Side-chain replacements in a minibinder against an alphaproteobacterial transporter

Target, a transporter from Alphaproteobacteria (possibly a single domain): MTRRVVILTPDPAGPEAAMRWPAVLDRNAAPLRALGYAVDHRPWTDAGDLTAADLVLPLLAWGYPKQPERWRDMVSGWKAASVRLANGPEVLRWNADKVYLGMLAERGAPVVPARYVDRVTPDEMAVAAAAFCTDKLVAKPRFSSGAWQTIRWSPGDPIDAGPTGAAIIQPFLPDIEAGGELSLLYFGGRFSHAIRKRPQPGDFRVQPEFDGIITRHEAAPDELAAAEAVLTAAGKPLLYARIDLVRHEGALLLIEMEAIEPDLYLEHDPAAGALFGQAVTERLG

Starting minibinder: MSRRERRFRREFREVARELGLKNLEKNLDRIFAHLDEMGLSDEEFERILERILDAMIEEHDKRRR

Predicted structure:
């Protein structure tokens, strides 16, 4: 019997449906199809009966941060139905809320400093700027992906384009403009490949939807050590994880750990997704 | 420069020195300009200054781990 993998995809009625998800789907499916698996896809918002799938991967469940209660309810339903999810339902709930960064920091991971607020206000920004000893901040929603409602702020700047609800405030790290952001991909706990993202001139957002420049990166030993400290602090088995780091004043700091819907950057993997395929095979048993 | 601003700058420098934090004198100028624009009462201003000093200590303690 051919093993069946289902990848969750964007809501066809939502704005994410216009993004390049079909090309990303084909890229992620290729190493699995090469191993003889049947790969199907369904919208995360209307996936039907997933209990027949041997494995369900939420890799393209884009848009869920804009609907956090819906995501919680969908994940709870999948858990109750014993859907074979990877990453598991506890990870899908935990990783969706950027408060997870605070837990990782408490467990010793090298995380970018952050303050968590119920609302971005002028006084919260002033307190954060002073506390981080900087005149440049970033504010973003607790439930977010990409640069949605994300602003750069200095004293005197407006806040109205930023988060409208619960938010995270961090120091802006100018090292992103100079050295970019690193992403290290792990499958089944094994390091696969890394990329470097640099912003276009004048834009601090490095995500592909903002035309960031992406190149393959040869991970240094200290970068691997930082990423592995993050995985140890997470303390959860992960089929896939992307560890996003920045080097700031010689130290490597975690910006985000993505364990729900990361771009895997398989087009930059010299092994063409072999470790991803291996991790899926191991999970299938 | 107001009396309250001079006092806060002294306290900020003392805490920053004890914690080994980098000097942000131009950042203090910008922060105070921002606070002045908020139209704070003396009591509100003092509470924010206390929050800033407490937050500086808290962030330093986190980084020492």
């Amino acid at each position: 019997m051919t093993r069946r993998v289902v990848i969750l995809t964007p809501d066809p009625a939502g704005p994410e449906a216009a993004m390049r998800w079909p090309a990303v789907l084909d890229r992620n499916a290729a190493p699995l199809r090469a191993l003889g698996y049947a790969v199907d896809h369904r919208p995360w918002t209307d996936a039907g009966d997933l209990t027949a799938a041997d494995l369900v991967l939420p890799l393209l469940a884009w848009g869920y941060p804009k609907q956090p209660e819906r995501w919680r309810d969908m994940v709870s339903g999948w858990k109750a139905a014993s859907v074979r999810l990877a990453n598991g339902p506890e990870v899908l709930r935990w990783n969706a809320d950027k408060v997870y960064l605070g837990m990782l920091a408490e467990r010793g991971a090298p995380v970018v400093p952050a303050r968590y607020v119920d609302r971005v206000t002028p006084d919260e920004m002033a307190v954060a700027a002073a506390a981080f000893c900087t005149d440049k901040l970033v504010a973003k929603p607790r439930f977010s992906s990409g640069a949605w409602q994300t602003i750069r702020w200095s004293p005197g700047d407006p806040i109205d384009a930023g988060p409208t609800g619960a938010a995270i405030i961090q120091p802006f790290l100018p090292d992103i403009e100079a050295g970019g952001e690193l992403s290290l991909l792990y499958f089944g706990g094994r390091f696969s490949h890394a990329i470097r993202k640099r912003p276009q001139p004048g834009d601090f957002r490095v995500q592909p939807e903002f035309d960031g420049i992406i190149t393959r990166h040869e991970a240094a030993p200290d970068e691997l050590a930082a990423a592995e400290a993050v995985l140890t602090a997470a303390g959860k088995p992960l089929l896939y994880a992307r560890i996003d780091l920045v080097r700031h004043e010689g130290a490597l700091l975690l910006i985000e750990m993505e364990a729900i819907e990361p771009d895997l950057y398989l087009e930059h993997d010299p092994a063409a997704g072999a470790l991803f395929g291996q991790a899926v095979t191991e999970r299938l048993g | 420069m107001s009396r309250r601003e001079r006092r806060f700058r002294r306290e900020f420098r003392e805490v920053a020195r004890e914690l080994g934090l980098k000097n942000l004198e131009k950042n203090l100028d910008r922060i105070f300009a921002h606070l002045d624009e908020m139209g704070l009462s003396d009591e509100e201003f003092e509470r924010i200054l206390e929050r800033i000093l407490d937050a500086m200590i808290e962030e330093h303690d986190k980084r020492r781990r």

All structures and binding outcomes below come from computed predictions of the interface, and none is measured.

1. The first design carries M56R in binder helix 3, where methionine only grazes target A130 and A131. This variant probably binds less strongly than the starting sequence, which remains the incumbent. It cannot be placed reliably on the target, so no contacts are available to explain the decline.

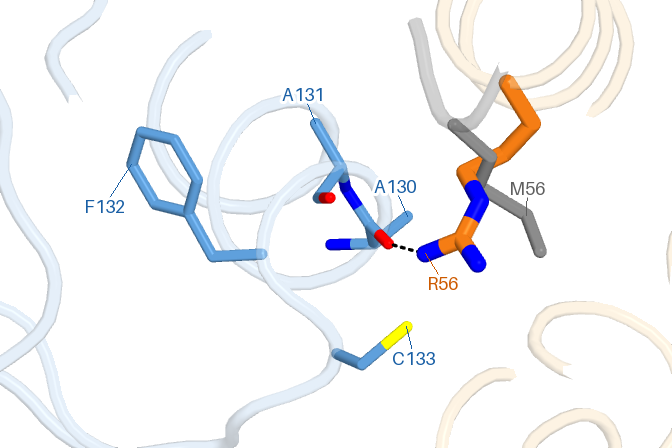
M56R beside target A130, A131, F132 and C133, with the old side chain gray, the new one orange and target residues blue. Only one of the repeated predictions is pictured each time, with dashes for its possible hydrogen bonds; some don't hold up in repeat predictions, and the text doesn't count them.

2. N27L replaces an asparagine in binder helix 2 that rests against target loop residues T134 and D135. Judged against the incumbent, the predicted hold on the target is far firmer, and N27L is carried forward. Leucine keeps both neighbors and adds target C133, while binder R30 and H34 gain hydrogen bonds to the target backbone at P155 and G156, respectively. A nonpolar side chain probably suits the cysteine and may help seat the whole helix.

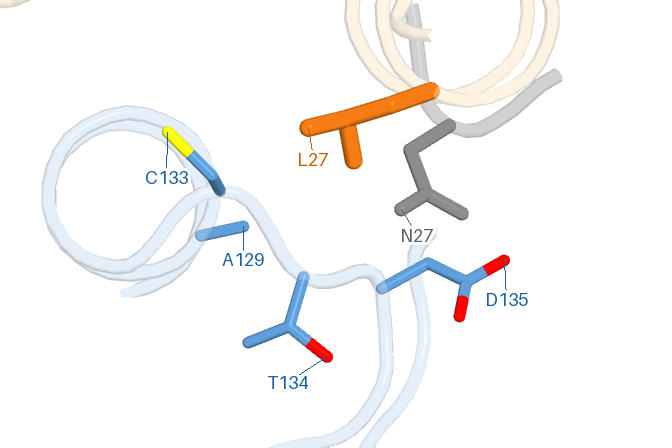
N27L near target C133, T134 and D135.

3. I31L in binder helix 2 is combined with M56R; both original residues contact target A130. Under this pair, predicted affinity goes up, and the design becomes the incumbent. L31 additionally reaches target A126, and R56 lies against target A131 and C133, hydrogen-bonding to the A131 backbone. Binder L19 takes over from L21 at target C133. Neither replacement can be credited alone, and the contrast with design 1 suggests that arginine's value depends on the surrounding binder residues.

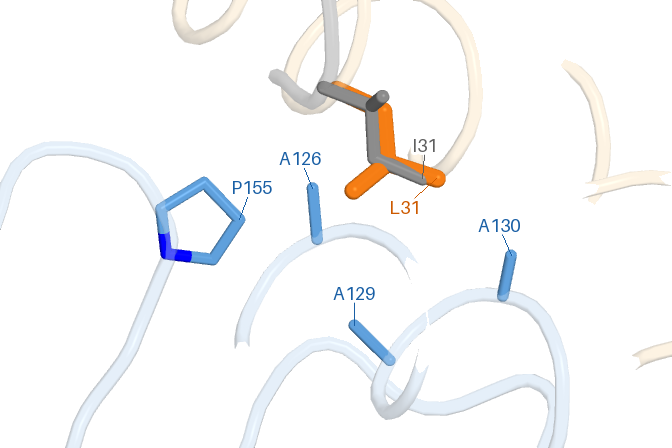
I31L among target A126, A129, A130 and P155.

4. L35D and R56M replace a helix 2 leucine that brushes target A126 and the arginine bonded to target A131. The variant probably binds much less strongly and is discarded. Its position on the target is uncertain. A carboxylate near a nonpolar surface could be costly, as could losing arginine's hydrogen bond, but the effects are not separated.

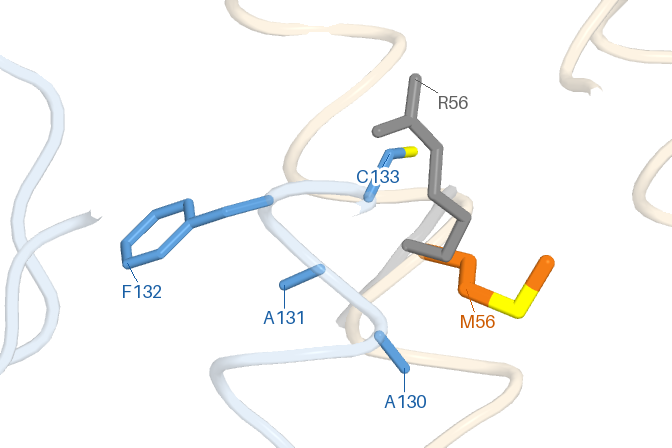
R56M near target A130, A131 and C133.

5. M38E alters a helix 2 methionine touching target P122 and D123, and R56H alters the arginine at target A131 and C133. The modelled hold is far looser than the incumbent's, so neither is kept. E38 retains only target P122, and H56 bonds to the backbone of target A130 instead of A131. Repulsion between glutamate and target D123 is plausible, although either replacement could be responsible.

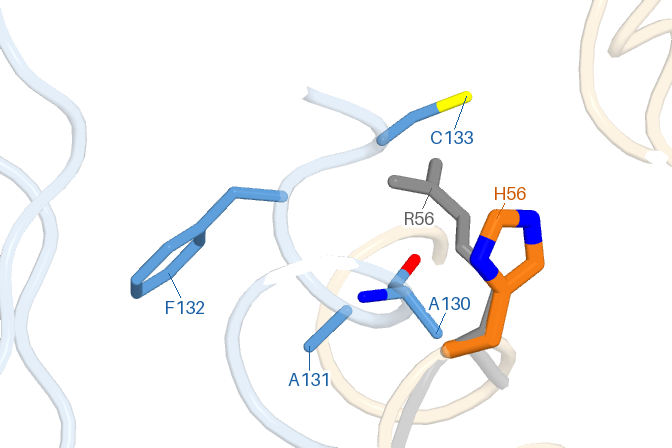
R56H beside target A130, A131 and C133.

6. R56H, again replacing the arginine at target A131 and C133, is paired with E59F, at a helix 3 glutamate that touches target A131 and F132. Expected affinity falls sharply, and the incumbent stands. F59 extends to target P113, but H56 again shifts to target A130, and binder L19 leaves target C133. Whatever the added aromatic contact contributes, it does not rescue this combination.

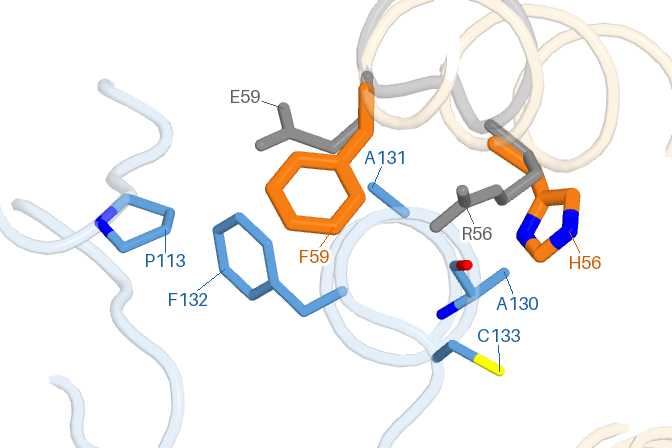
R56H and E59F near target P113, A130, A131, F132 and C133.

7. R56H alone replaces the arginine that meets target A131 and C133. The variant probably binds much less strongly and is not retained. The hydrogen bond moves to target A130, and binder L19 and R30 lose, respectively, the contact with target C133 and the bond to target P155. Histidine seems too short and rigid to reproduce arginine's reach to the end of the target helix. This replacement could by itself account for designs 5 and 6, leaving the effects of M38E and E59F unresolved.

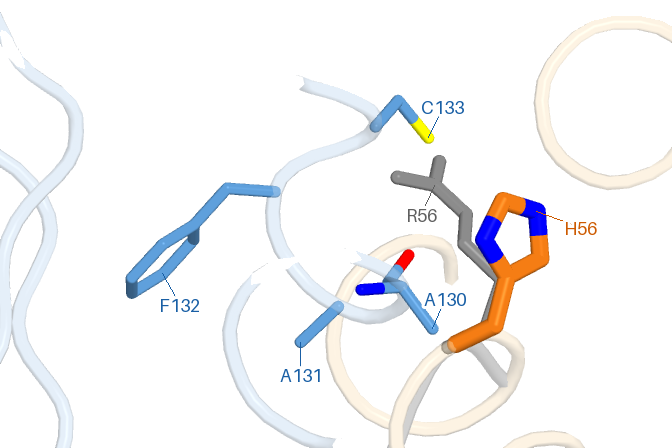
R56H alone, with target A130, A131, F132 and C133.

8. H60E changes a residue of binder helix 3 that has no persistent contact with the target. Relative to the incumbent, the computed hold is looser, and histidine stays. Glutamate makes no lasting contact either. Elsewhere, binder F12 leaves target A130, L19 leaves target C133, and R30 loses its bond to target P155. The contacts do not reveal how position 60 would cause these shifts.

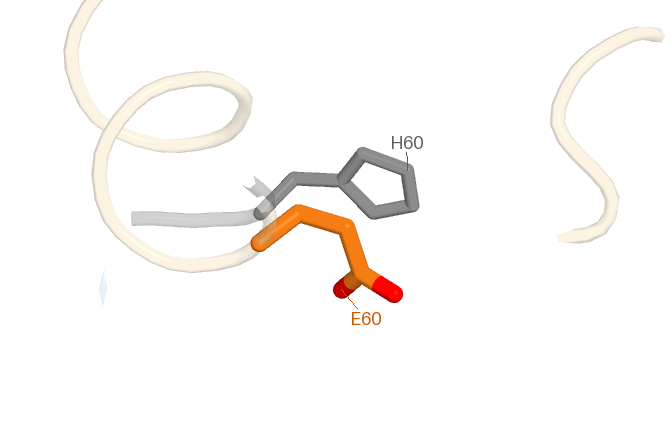
H60E, with no target residue near enough to be drawn.

9. F12T replaces a phenylalanine in binder helix 1 that leans on target A130 and C133. Predicted affinity drops steeply, leaving the incumbent unchanged. Threonine makes no sustained contact with the target, and binder L19 also loses target C133. The large ring probably completes a nonpolar cluster around the cysteine, which a small polar side chain cannot do.

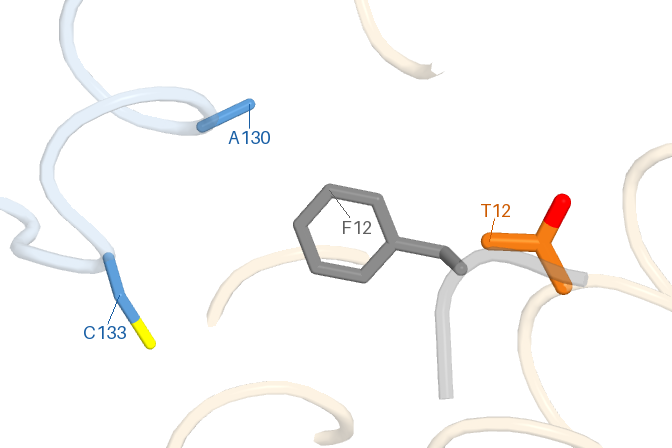
F12T opposite target A130 and C133.

10. L27I substitutes an isomer for the binder leucine spanning target C133, T134 and D135. The variant probably binds much less strongly, and leucine is retained. Isoleucine keeps the cysteine and threonine but misses D135, and the bond from binder R30 to target P155 disappears. Together with design 2, this suggests that shape matters as well as hydrophobicity: branching next to the backbone appears to fit this loop poorly.

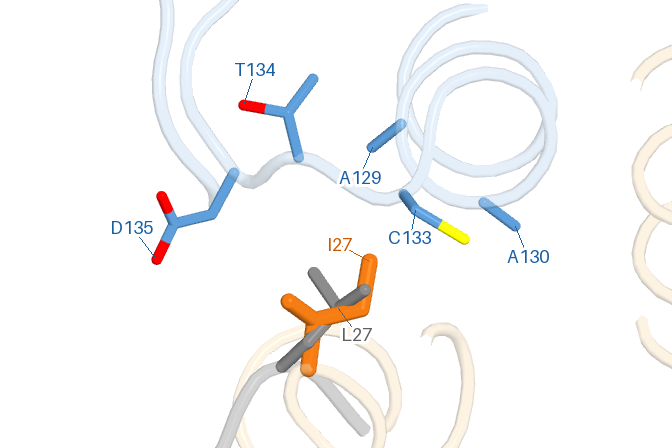
L27I near target C133, T134 and D135.

11. L31F enlarges the binder leucine lying against target A126 and A130. Its predicted hold is far looser than the incumbent's, and it is set aside. No dependable bound arrangement emerges. Because isoleucine and leucine are both accommodated here, the likely problem is that a rigid ring crowds the closely apposed target helix.

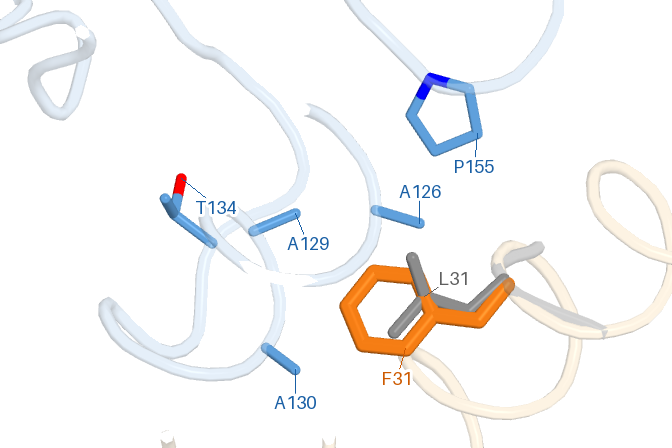
L31F among target A126, A129, A130, T134 and P155.

12. R56S shortens the binder side chain that contacts target C133 and bonds to the A131 backbone. Modelled affinity goes down substantially, so arginine stays. Serine only skims target A130 and A131 and forms no such bond, while binder R30 loses its bond to target P155. As with histidine, a polar group seems insufficient without arginine's length.

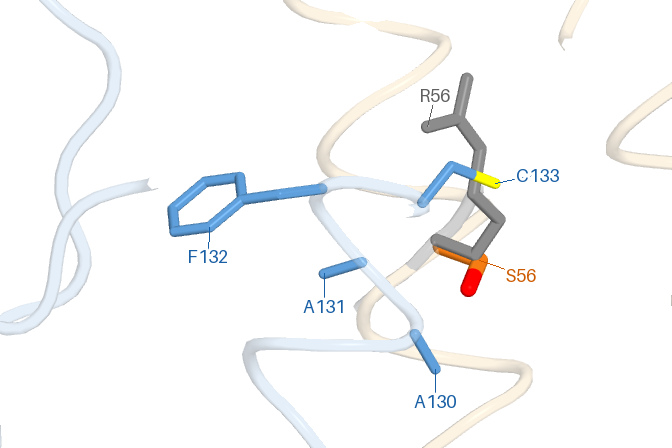
R56S near target A130, A131 and C133.

13. A55P replaces a helix 3 alanine in marginal contact with target R115, V127 and A131. The variant probably binds much less strongly and is dropped. It has no well-defined placement on the target. Proline lacks a backbone amide hydrogen and may distort the helix that presents binder R51, I52 and R56.

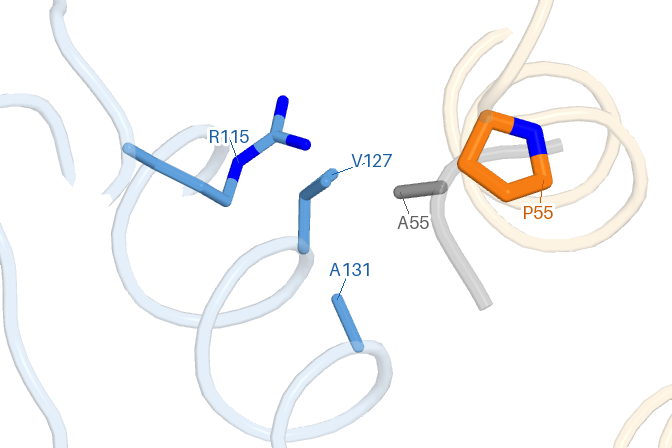
A55P facing target R115, V127 and A131.

14. I52M changes a helix 3 isoleucine that sits against target V127 and A130. Compared with the incumbent, the computed hold is firmer, and I52M is adopted. Methionine keeps both contacts and adds target A126, while binder L31 moves from target A126 to A129 and binder A55 settles against target A131. The longer, flexible side chain probably covers this nonpolar face more fully, although binder R51 now lies near the like-charged target R115.

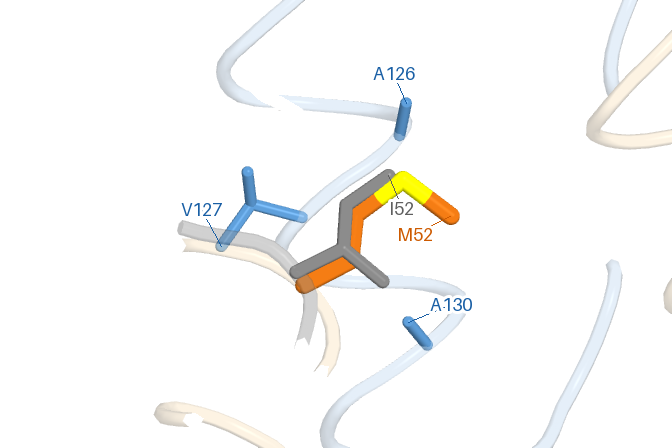
I52M against target A126, V127 and A130.

15. R51P replaces the helix 3 arginine that forms salt bridges with target D123 and E124, touches V127 and approaches R115. Expected affinity declines greatly, and the incumbent is kept. The variant cannot be positioned with confidence. Proline removes the charge and may also disrupt the helix, and either could outweigh any relief of repulsion from target R115.

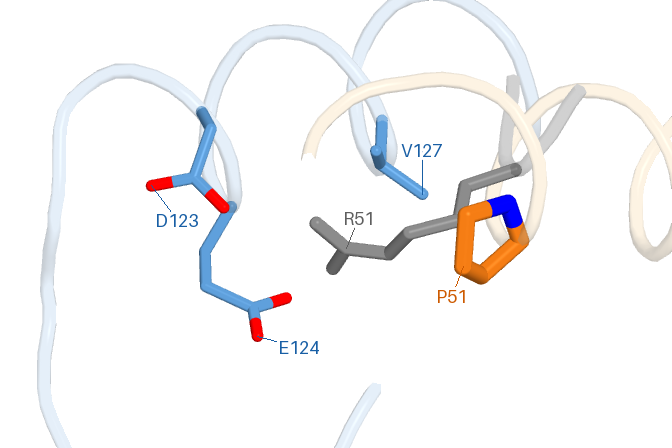
R51P, overlaid on the earlier design's pose, near target D123, E124 and V127.

The best design overall is design 14, which carries N27L, I31L, I52M and M56R. Its interface is modelled with confidence, and it is predicted to bind far more strongly than the starting minibinder.

Final sequence: MSRRERRFRREFREVARELGLKNLEKLLDRLFAHLDEMGLSDEEFERILERMLDARIEEHDKRRR

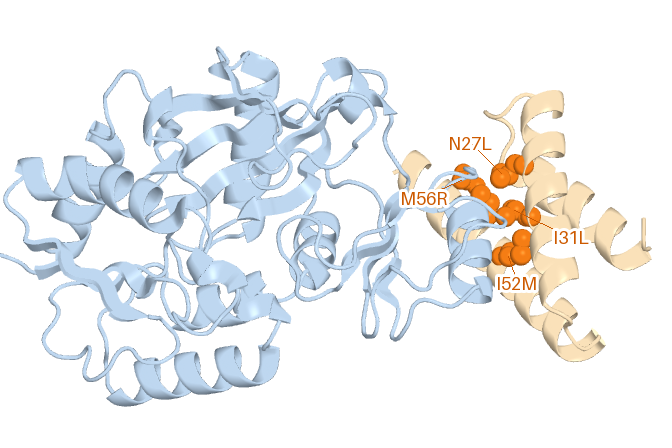
The final complex, with the target pale blue, the binder pale orange and side chains that differ from the start as orange spheres.

The predictions favor a binder that covers the target's alanine-rich helix face, from A126 to A131, and the adjoining C133 loop with well-fitted nonpolar side chains. These are leucine at binder position 27, phenylalanine at 12, methionine at 52 and a medium-sized aliphatic residue at 31. With leucines at 27 and 31 in place, position 56 favors arginine, which is long enough to bond to the target A131 backbone.

At the margins, binder R51 pairs with target D123 and E124, R30 pairs with target D135, and H34 bonds to the target P122 backbone, although these interactions are not tested in isolation. The predictions disfavor proline at binder positions 51 and 55, phenylalanine at 31, isoleucine or asparagine at 27, threonine at 12, histidine or serine at 56, and glutamate at 60.